# Tuning a minibinder against a DUF3846 protein

Target, a DUF3846 domain-containing protein from the Bacillus cereus group: MNLQGVMTMSNQIQVITVATGEMPVLRPNWEYSHENMNKAVGGWLEAVRVSETVVLWINEEGQINDLPVNFFLLDSSENPINRIHGNVIFTGLDEAGSTVGLKPEDIELIERRFVNRAGFVHYK

Starting design, a 79-residue minibinder: MAERYEVFEYDLGDGRSLTLNVPKPEDASPEEQRRKLIGFRNIYLSEGFSDEEIEAIMEPIYEHFGVPESAREEFRPRR

Predicted starting complex, target first:
């Protein structure tokens, strides 16, 4: 990573975070670590493959623990393929299966496949 | 990213509500608007909403994108 980043910086990568109820946030210099990934989703990680180069990380127990619905991930025909619960983070994936930063084309893909929130379930 | 979107809230009438983040018309091409309308319809079908509920939820989005009544049939449920 030092070949692509600042030599004195920690392992910072470009990601998109989506907190429940909030719009996605592009983070060009997000500090990548397993601990920060766990913090971002609020628990143990589960990978959802979005494309050959993009992974969505979610809370493994989000559905079981009734985390609120955040958004839906759609396929190329605009059909929902995943109902996403809780806070999530998009990262890139290299050919070796390692987590890397998102590239511009990855960001464009995410915006196309991301249909804005189905909403919250609010109780009076 | 947030400044490109409008937030819509739909009251389901039973103490629940839906929140939708919809692109501003000037920030979405006609093709993107069409994709979003189809995507919203498909999501609500998948979640088990009735045709009447889907129409009510979609109504303000149609108005937001300026979709005339004559063009709305394309986006209605096709079960």
């Amino acid at each position: 990573m030092n070949l692509q980043g600042v030599m004195t910086m920690s392992n910072q990568i470009q990601v998109i975070t989506v907190a429940t109820g909030e719009m996605p946030v592009l983070r060009p210099n997000w500090e990548y670590s397993h601990e920060n990934m766990n913090k971002a989703v609020g628990g143990w990680l589960e990978a959802v493959r979005v494309s050959e180069t993009v992974v969505l990380w979610i809370n493994e127990e989000g559905q079981i623990n009734d985390l609120p619905v955040n958004f839906f991930l759609l396929d190329s025909s605009e059909n929902p393929i995943n109902r996403i619960h809780g806070n999530v983070i998009f990262t890139g994936l290299d050919e070796a299966g390692s987590t890397v930063g998102l590239k511009p084309e990855d960001i464009e893909l995410i915006e196309r496949r991301f249909v804005n929130r189905a909403g919250f379930v609010h109780y009076k | 990213m947030a400044e490109r979107y409008e937030v819509f809230e739909y009251d389901l009438g039973d103490g629940r509500s839906l929140t939708l983040n919809v692109p501003k018309p000037e920030d979405a091409s006609p093709e993107e608007q069409r994709r979003k309308l189809i995507g919203f319809r498909n999501i609500y079908l998948s979640e088990g909403f009735s045709d009447e509920e889907i129409e009510a939820i979609m109504e303000p989005i149609y108005e937001h994108f300026g979709v005339p009544e004559s063009a709305r049939e394309e986006f209605r449920p096709r079960r």

The site combines the target's strand residues Phe72, Leu74 and Arg83 with loops around Met23, Glu78 and Ala118. The binder meets it with its first helix, two strands and nearby loops. All structures and binding effects here are predictions from computer-built interfaces, not measurements.

## Trial 1: Leu18

Q: The binder's loop residue Leu18 has no consistent contact with the target. Is binding better after p.Leu18Glu, or not?

A: Not. It's predicted to be far worse. Glu18 forms a salt bridge with the target's Arg117, but the binder's Asn42 stops packing against target Glu78. The new pairing may pull the binder out of register.

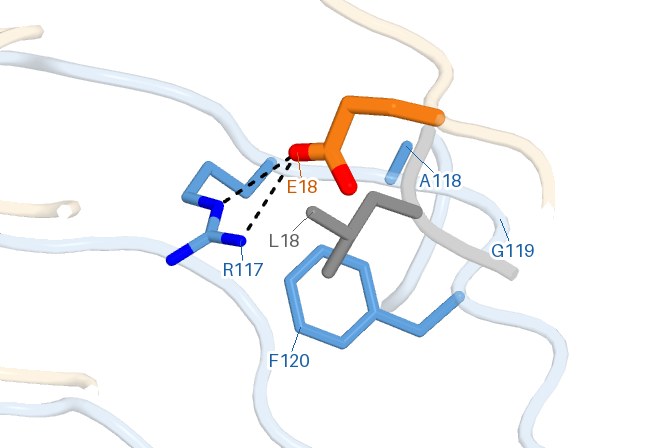
Binder p.Leu18Glu with target Arg117, Ala118, Gly119 and Phe120, showing the old side chain in gray, the new in orange and the target in blue. In every panel, a dashed line is a polar contact in that particular model; some don't hold up in repeat predictions, and the text doesn't count them.

## Trial 2: Glu47

Q: Glu47, on the binder's first helix, rests on the target's Phe72 and forms a salt bridge with its Arg83. How would p.Glu47His change engagement?

A: It greatly weakens predicted engagement, leaving no reliable docked arrangement. Histidine lacks the negative charge that presumably suits Arg83.

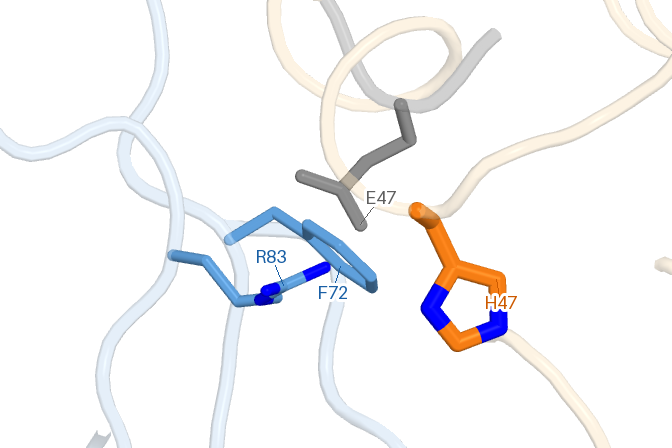
Binder p.Glu47His beside target Phe72 and Arg83.

## Trial 3: Gly15, Arg16 and Glu47

Q: In a binder loop, Gly15 grazes target Lys124 and Arg16 leans on target Tyr123, while Glu47 meets target Phe72 and Arg83. Suppose p.Gly15Asp/p.Arg16Asn/p.Glu47Trp were present. Would this be a poorer binder?

A: Yes, a much poorer one in the prediction, with no dependable placement. Losing the acid at 47 is a plausible cause, but the three mutations can't be separated.

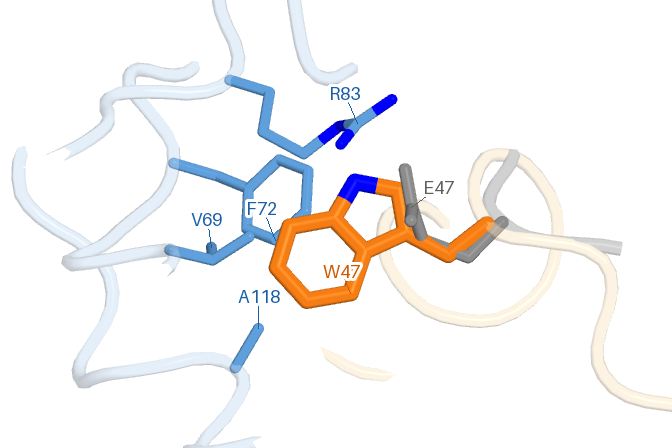
Binder p.Glu47Trp, overlaid on the earlier design's pose, with target Val69, Phe72, Arg83 and Ala118.

## Trial 4: Glu47

Q: Is binding better after p.Glu47Asp, which shortens the binder's acid facing target Phe72 and Arg83, or not?

A: Not. Computed binding is far worse, and the pose is uncertain. The charge survives, so reach probably matters too: glutamate's extra methylene may let it lie against Phe72 while meeting Arg83.

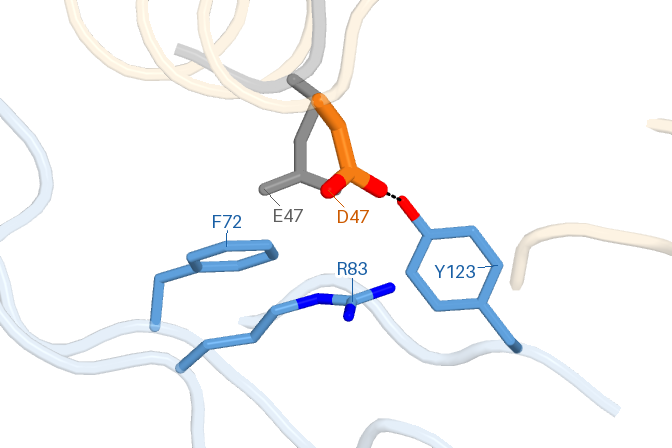
Binder p.Glu47Asp with target Phe72, Arg83 and Tyr123.

## Trial 5: Arg35

Q: Arg35, on the binder's first helix, packs against the target's Glu78 and pairs with its charge. How would p.Arg35Tyr change engagement?

A: It sharply weakens modelled engagement, and no convincing complex emerges. Tyrosine offers bulk, but Glu78 likely needs a positive partner.

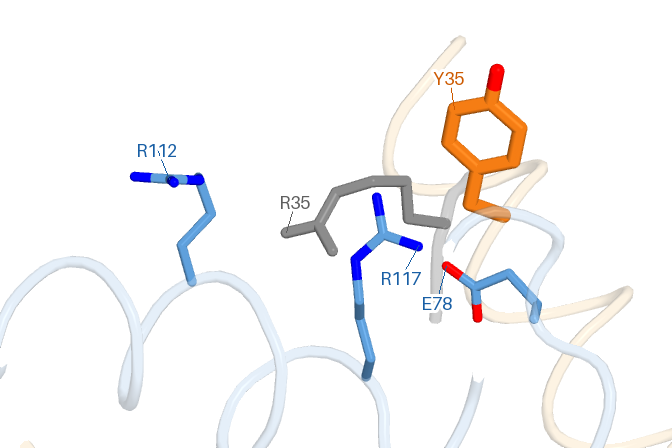
Binder p.Arg35Tyr with target Glu78, Arg112 and Arg117.

## Trial 6: Gly15

Q: The binder's Gly15 only brushes target Lys124. Suppose p.Gly15Ile were present. Would this be a poorer binder?

A: Yes, it's predicted to be poorer. Ile15 makes a backbone-to-backbone hydrogen bond with Lys124, and binder Ile43 gains packing on target Ala118. These gains don't explain the decline; perhaps the loop needs glycine's backbone freedom.

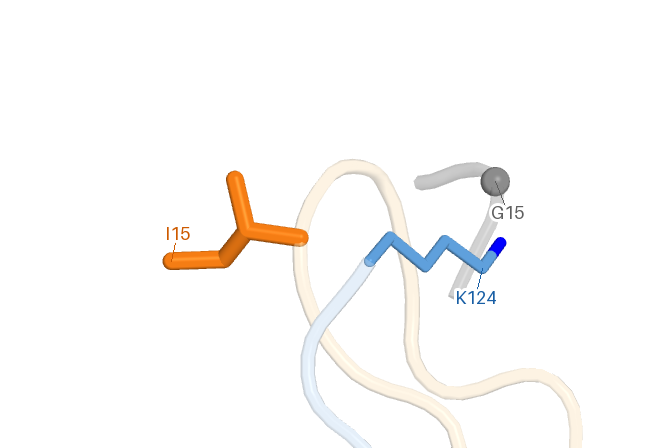
Binder p.Gly15Ile near target Lys124, with the old binder overlaid on the new pose.

## Trial 7: Leu18, Phe40 and Tyr44

Q: The binder's Leu18, in a loop, and Phe40 and Tyr44, on the first helix, all lack lasting target contacts. Is binding better after p.Leu18Pro/p.Phe40Glu/p.Tyr44His, or not?

A: Better, yes, according to the prediction, and all three mutations carry forward in the best design so far. The new contacts are light: Pro18 with target Val121 and His122, Glu40 with target Ala118 and Gly119, and His44 with target Val121. Smaller, more polar helix residues or a stiffer loop may help this stretch of target settle alongside, though no single mutation can be credited.

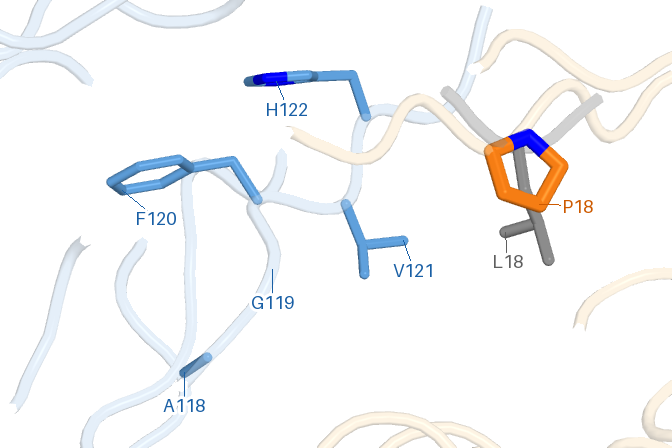
Binder p.Leu18Pro with target Ala118, Gly119, Phe120, Val121 and His122.

## Trial 8: Glu47

Q: In the best design so far, Glu47 keeps its contacts with target Phe72 and Arg83 and also hydrogen-bonds to target Tyr123. How would p.Glu47Pro change engagement?

A: Predicted engagement weakens greatly, with no trustworthy pose. Proline removes the acid and may also distort the helix.

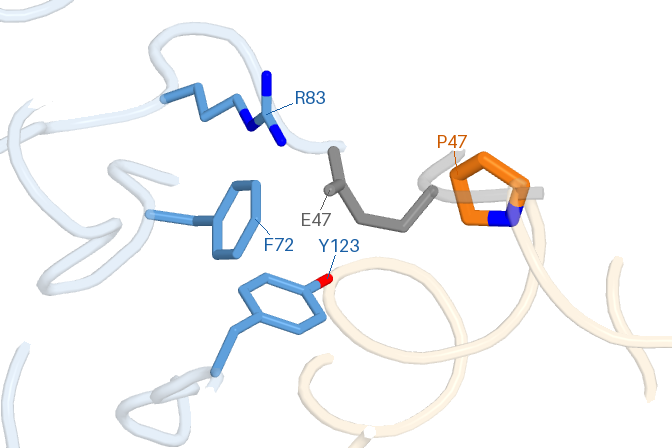
Binder p.Glu47Pro, superimposed on the earlier design's pose, with target Phe72, Arg83 and Tyr123.

## Trial 9: Pro18, Glu32 and Glu40

Q: The binder's Pro18 skims target Val121 and His122, its helix residue Glu32 forms a salt bridge with target Arg112, and its Glu40 skims target Ala118 and Gly119. Suppose p.Pro18Ile/p.Glu32Arg/p.Glu40Phe were present. Would this be a poorer binder?

A: Yes, far poorer as modelled. None of the new residues holds a contact, and binder Ala2 comes away from target Met23. Arg32 may repel Arg112, or undoing the earlier changes at 18 and 40 may be responsible.

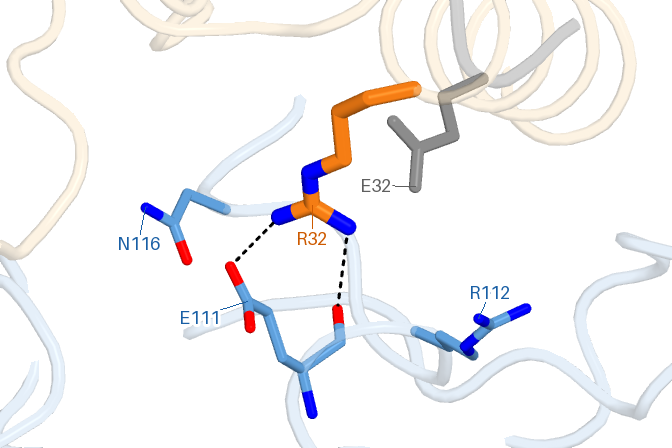
Binder p.Glu32Arg with target Glu111, Arg112 and Asn116.

## Trial 10: Met1

Q: Met1, at the binder's tip, lies against the target's Pro24 and Glu111. Is binding better after p.Met1Ile, or not?

A: Not. It's expected to be worse. Ile1 keeps Pro24 but loses Glu111, although binder Lys36 gains a hydrogen bond to the backbone of target Asn116. Methionine's longer, flexible chain probably fits this surface better.

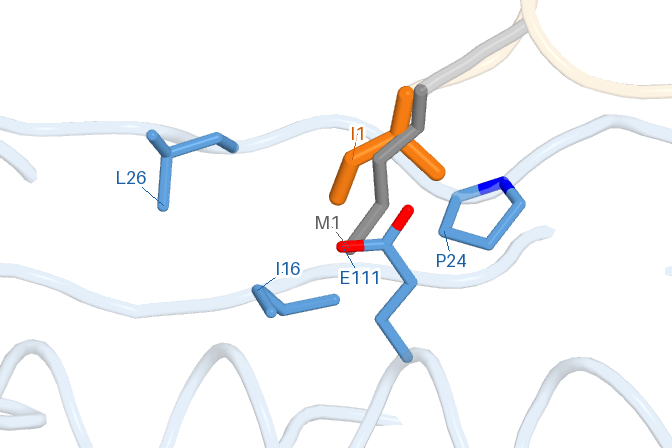
Binder p.Met1Ile with target Ile16, Pro24, Leu26 and Glu111.

## Trial 11: Lys36

Q: Lys36, on the binder's first helix, hydrogen-bonds to the backbone of target Ala118. How would p.Lys36Arg change engagement?

A: It weakens computed engagement. Arg36 packs on target Arg117 instead, and binder Pro18 settles against target Val121. Trading a hydrogen bond for contact between two positive side chains is likely a poor exchange.

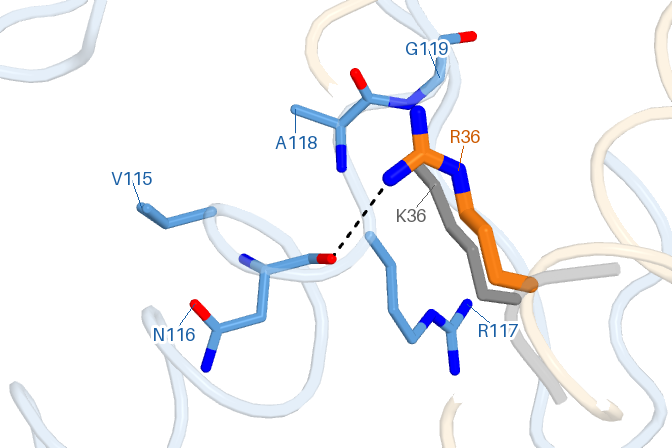
Binder p.Lys36Arg with the target stretch from Val115 to Gly119.

## Trial 12: Ile38

Q: The binder's helix residue Ile38 sits against target Glu78. Suppose p.Ile38Glu were present. Would this be a poorer binder?

A: Yes, much poorer by prediction, with no settled binding mode. An acid here would replace hydrophobic packing and probably repel Glu78.

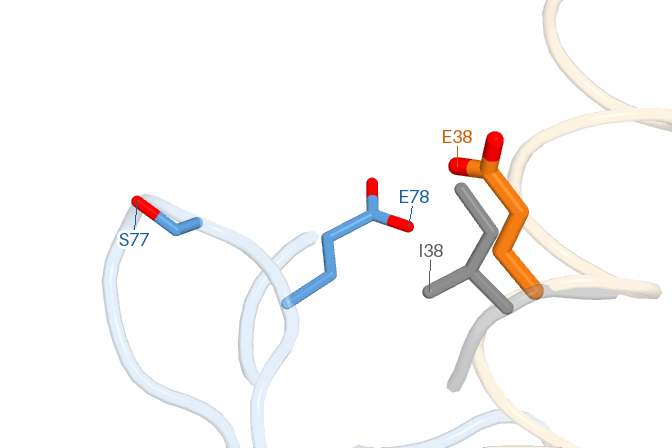
Binder p.Ile38Glu beside target Ser77 and Glu78.

## Trial 13: Asn42

Q: Asn42, on the same binder helix, packs on target Glu78 and hydrogen-bonds to its backbone and to target Asn79. Is binding better after p.Asn42Val, or not?

A: Not. Modelled binding is far worse, and the placement is unreliable. Valine's side chain cannot form hydrogen bonds, which suggests the amide helps hold this target loop.

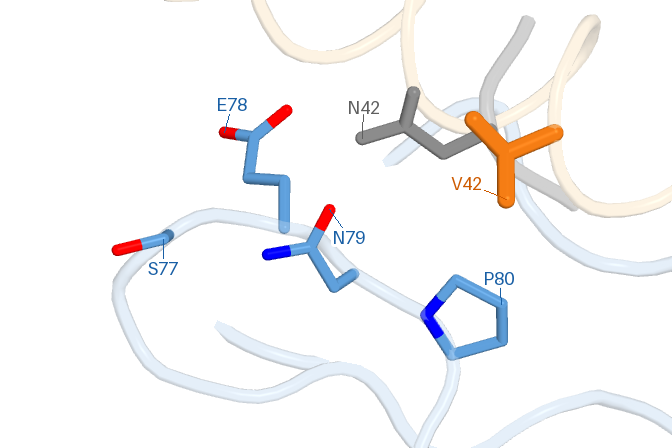
Binder p.Asn42Val with target Ser77, Glu78, Asn79 and Pro80.

## Trial 14: Tyr5, Ile43 and Phe49

Q: The binder's strand residue Tyr5 contacts target Met23, Val115 and Asn116, its helix residue Ile43 contacts target Phe72 and Leu74, and its loop residue Phe49 contacts target Tyr123. How would p.Tyr5Phe/p.Ile43Met/p.Phe49Arg change engagement?

A: Expected engagement falls steeply, and no credible pose remains. Several packing surfaces change together, so the cause can't be assigned from this trial.

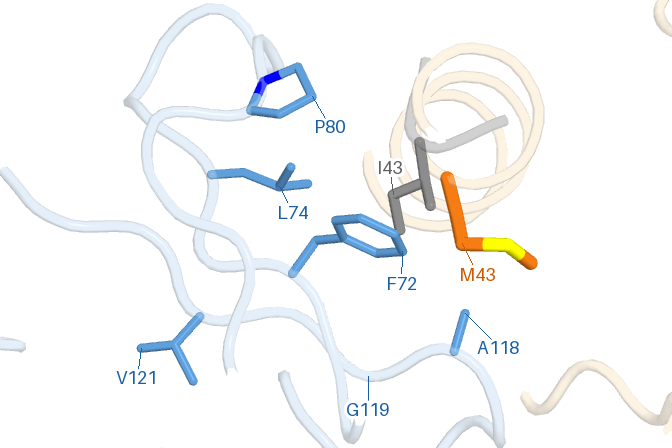
Binder p.Ile43Met with target Phe72, Leu74, Pro80, Ala118, Gly119 and Val121.

## Trial 15: Arg35, Lys36 and His44

Q: The binder's Arg35 pairs with target Glu78 while lying near the like-charged target Arg117. Its Lys36 bonds to the backbone of target Ala118, and its His44 grazes target Val121. Suppose p.Arg35Glu/p.Lys36Glu/p.His44Leu were present. Would this be a poorer binder?

A: Yes, predicted to be far poorer. Glu35 still packs on Glu78, now acid against acid. Glu36 only brushes target Asn116, Arg117 and Ala118, and Leu44 finds no regular partner. Repulsion and lost polar bonds plausibly share the blame.

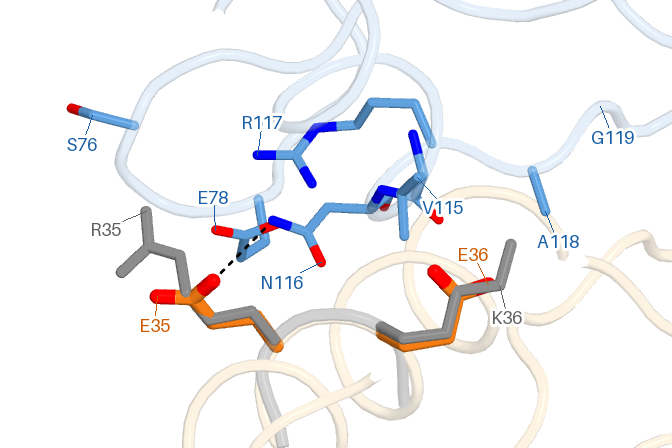
Binder p.Arg35Glu/p.Lys36Glu with target Ser76, Glu78 and Val115 through Gly119.

## Trial 16: Thr19, Leu20 and Arg35

Q: On the binder's second strand, Thr19 rests on target His122 and Leu20 lightly touches target Phe120 and Val121, while helix residue Arg35 pairs with target Glu78. Is binding better after p.Thr19Lys/p.Leu20Ile/p.Arg35Leu, or not?

A: Not. The prediction is far worse, without a well-defined pose. This fits a need for positive charge at 35, though the strand mutations may contribute.

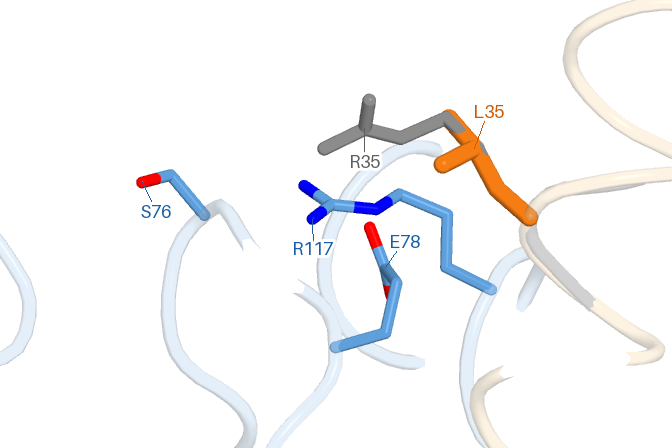
Binder p.Arg35Leu, overlaid on the earlier design's pose, with target Ser76, Glu78 and Arg117.

## Trial 17: Glu32

Q: Glu32, on the binder's first helix, forms a salt bridge with target Arg112. How would p.Glu32Gly change engagement?

A: It strengthens predicted engagement, and Gly32 joins the best design so far. Glycine makes no stable contact itself. Elsewhere, binder Tyr5 takes over from Met1 in packing on target Glu111 and hydrogen-bonds to it, while binder Asn21 bonds to the backbone of target Val115. Removing the side chain may let the strands seat more closely, outweighing the lost salt bridge.

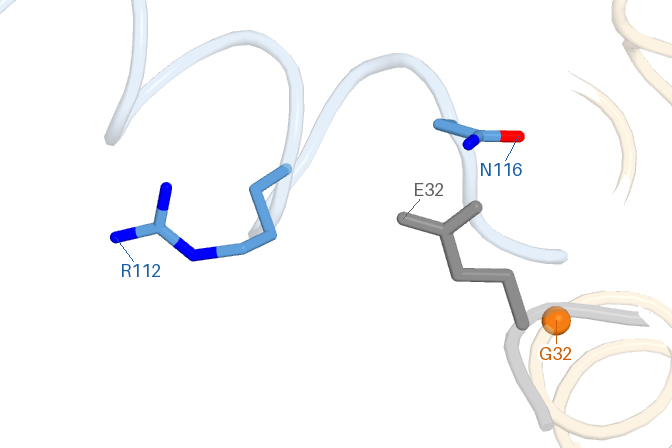
Binder p.Glu32Gly with target Arg112 and Asn116.

## Trial 18: Pro18, Leu20 and Arg35

Q: The binder's Pro18 now brushes target His122, its Leu20 packs on target Ala118, and its Arg35 still pairs with target Glu78. Suppose p.Pro18Arg/p.Leu20Phe/p.Arg35Leu were present. Would this be a poorer binder?

A: Yes, far poorer in the model, with no secure placement. The Glu78 salt bridge is again removed, and Phe20 might crowd Ala118, but neither effect is isolated.

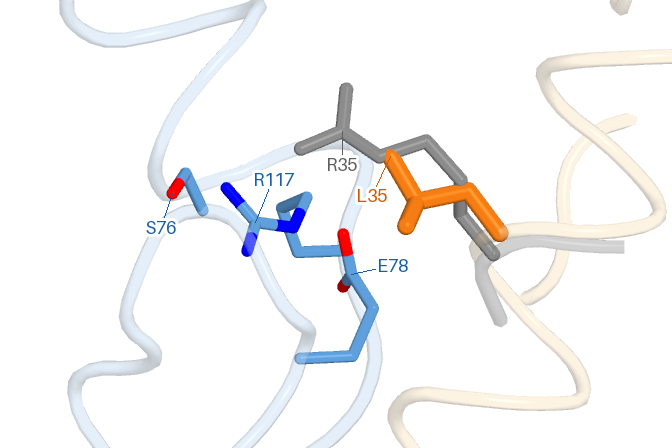
Binder p.Arg35Leu, superimposed on the earlier design's pose, with target Ser76, Glu78 and Arg117.

## Trial 19: Ile43

Q: The binder's Ile43 now nestles among target Phe72, Leu74, Pro80 and Ala118. Is binding better after p.Ile43Met alone, or not?

A: Not. Predicted binding is far worse, and the docking is doubtful. Both residues are hydrophobic, so the pocket likely prefers isoleucine's compact, branched shape. This mutation may also have been enough to sink trial 14.

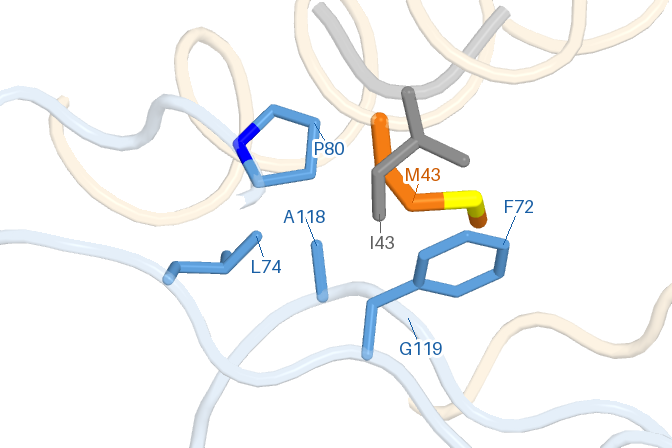
Binder p.Ile43Met, overlaid on the earlier design's pose, with target Phe72, Leu74, Pro80, Ala118 and Gly119.

## What this target wants

The best design overall comes from trial 17 and carries p.Leu18Pro/p.Glu32Gly/p.Phe40Glu/p.Tyr44His. It has a confidently modelled interface and is predicted to bind far better than the start.

Final design: MAERYEVFEYDLGDGRSPTLNVPKPEDASPEGQRRKLIGERNIHLSEGFSDEEIEAIMEPIYEHFGVPESAREEFRPRR

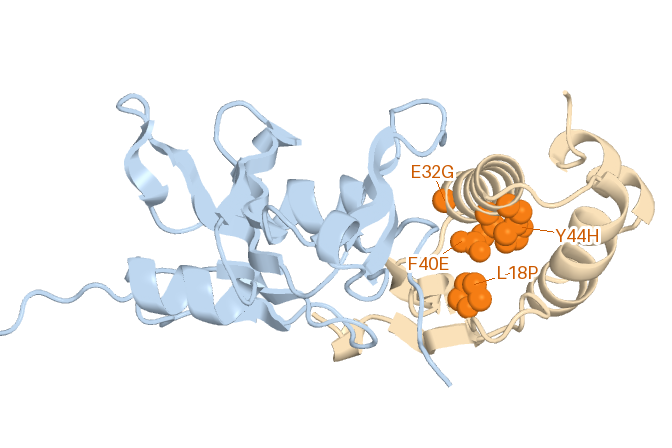
The whole final complex, with the target in pale blue, the binder in pale orange and side chains that differ from the start as orange spheres.

The predictions favor keeping the binder's first helix anchored. The target's Glu78 and Asn79 loop suits a positive arginine at binder position 35, a hydrophobic isoleucine at 38 and a hydrogen-bonding asparagine at 42. The target pocket around Phe72 and Leu74 prefers branched isoleucine at 43, and target Arg83 prefers a full-length glutamate at 47.

Around that core, the models favor the binder's flexible Met1 on target Pro24, with its Tyr5 and Asn21 against target Met23 and Val115. They prefer lysine at binder position 36, hydrogen-bonding to the target's Asn116–Ala118 loop, and glycine at 15 and 32. Pro18, Glu40 and His44 are supported only as a set.

The predictions argue against placing acids beside target Glu78, assuming that similar side chains are interchangeable at the anchors, or chasing peripheral salt bridges. Both modelled gains come from positions with little contact or a dispensable one.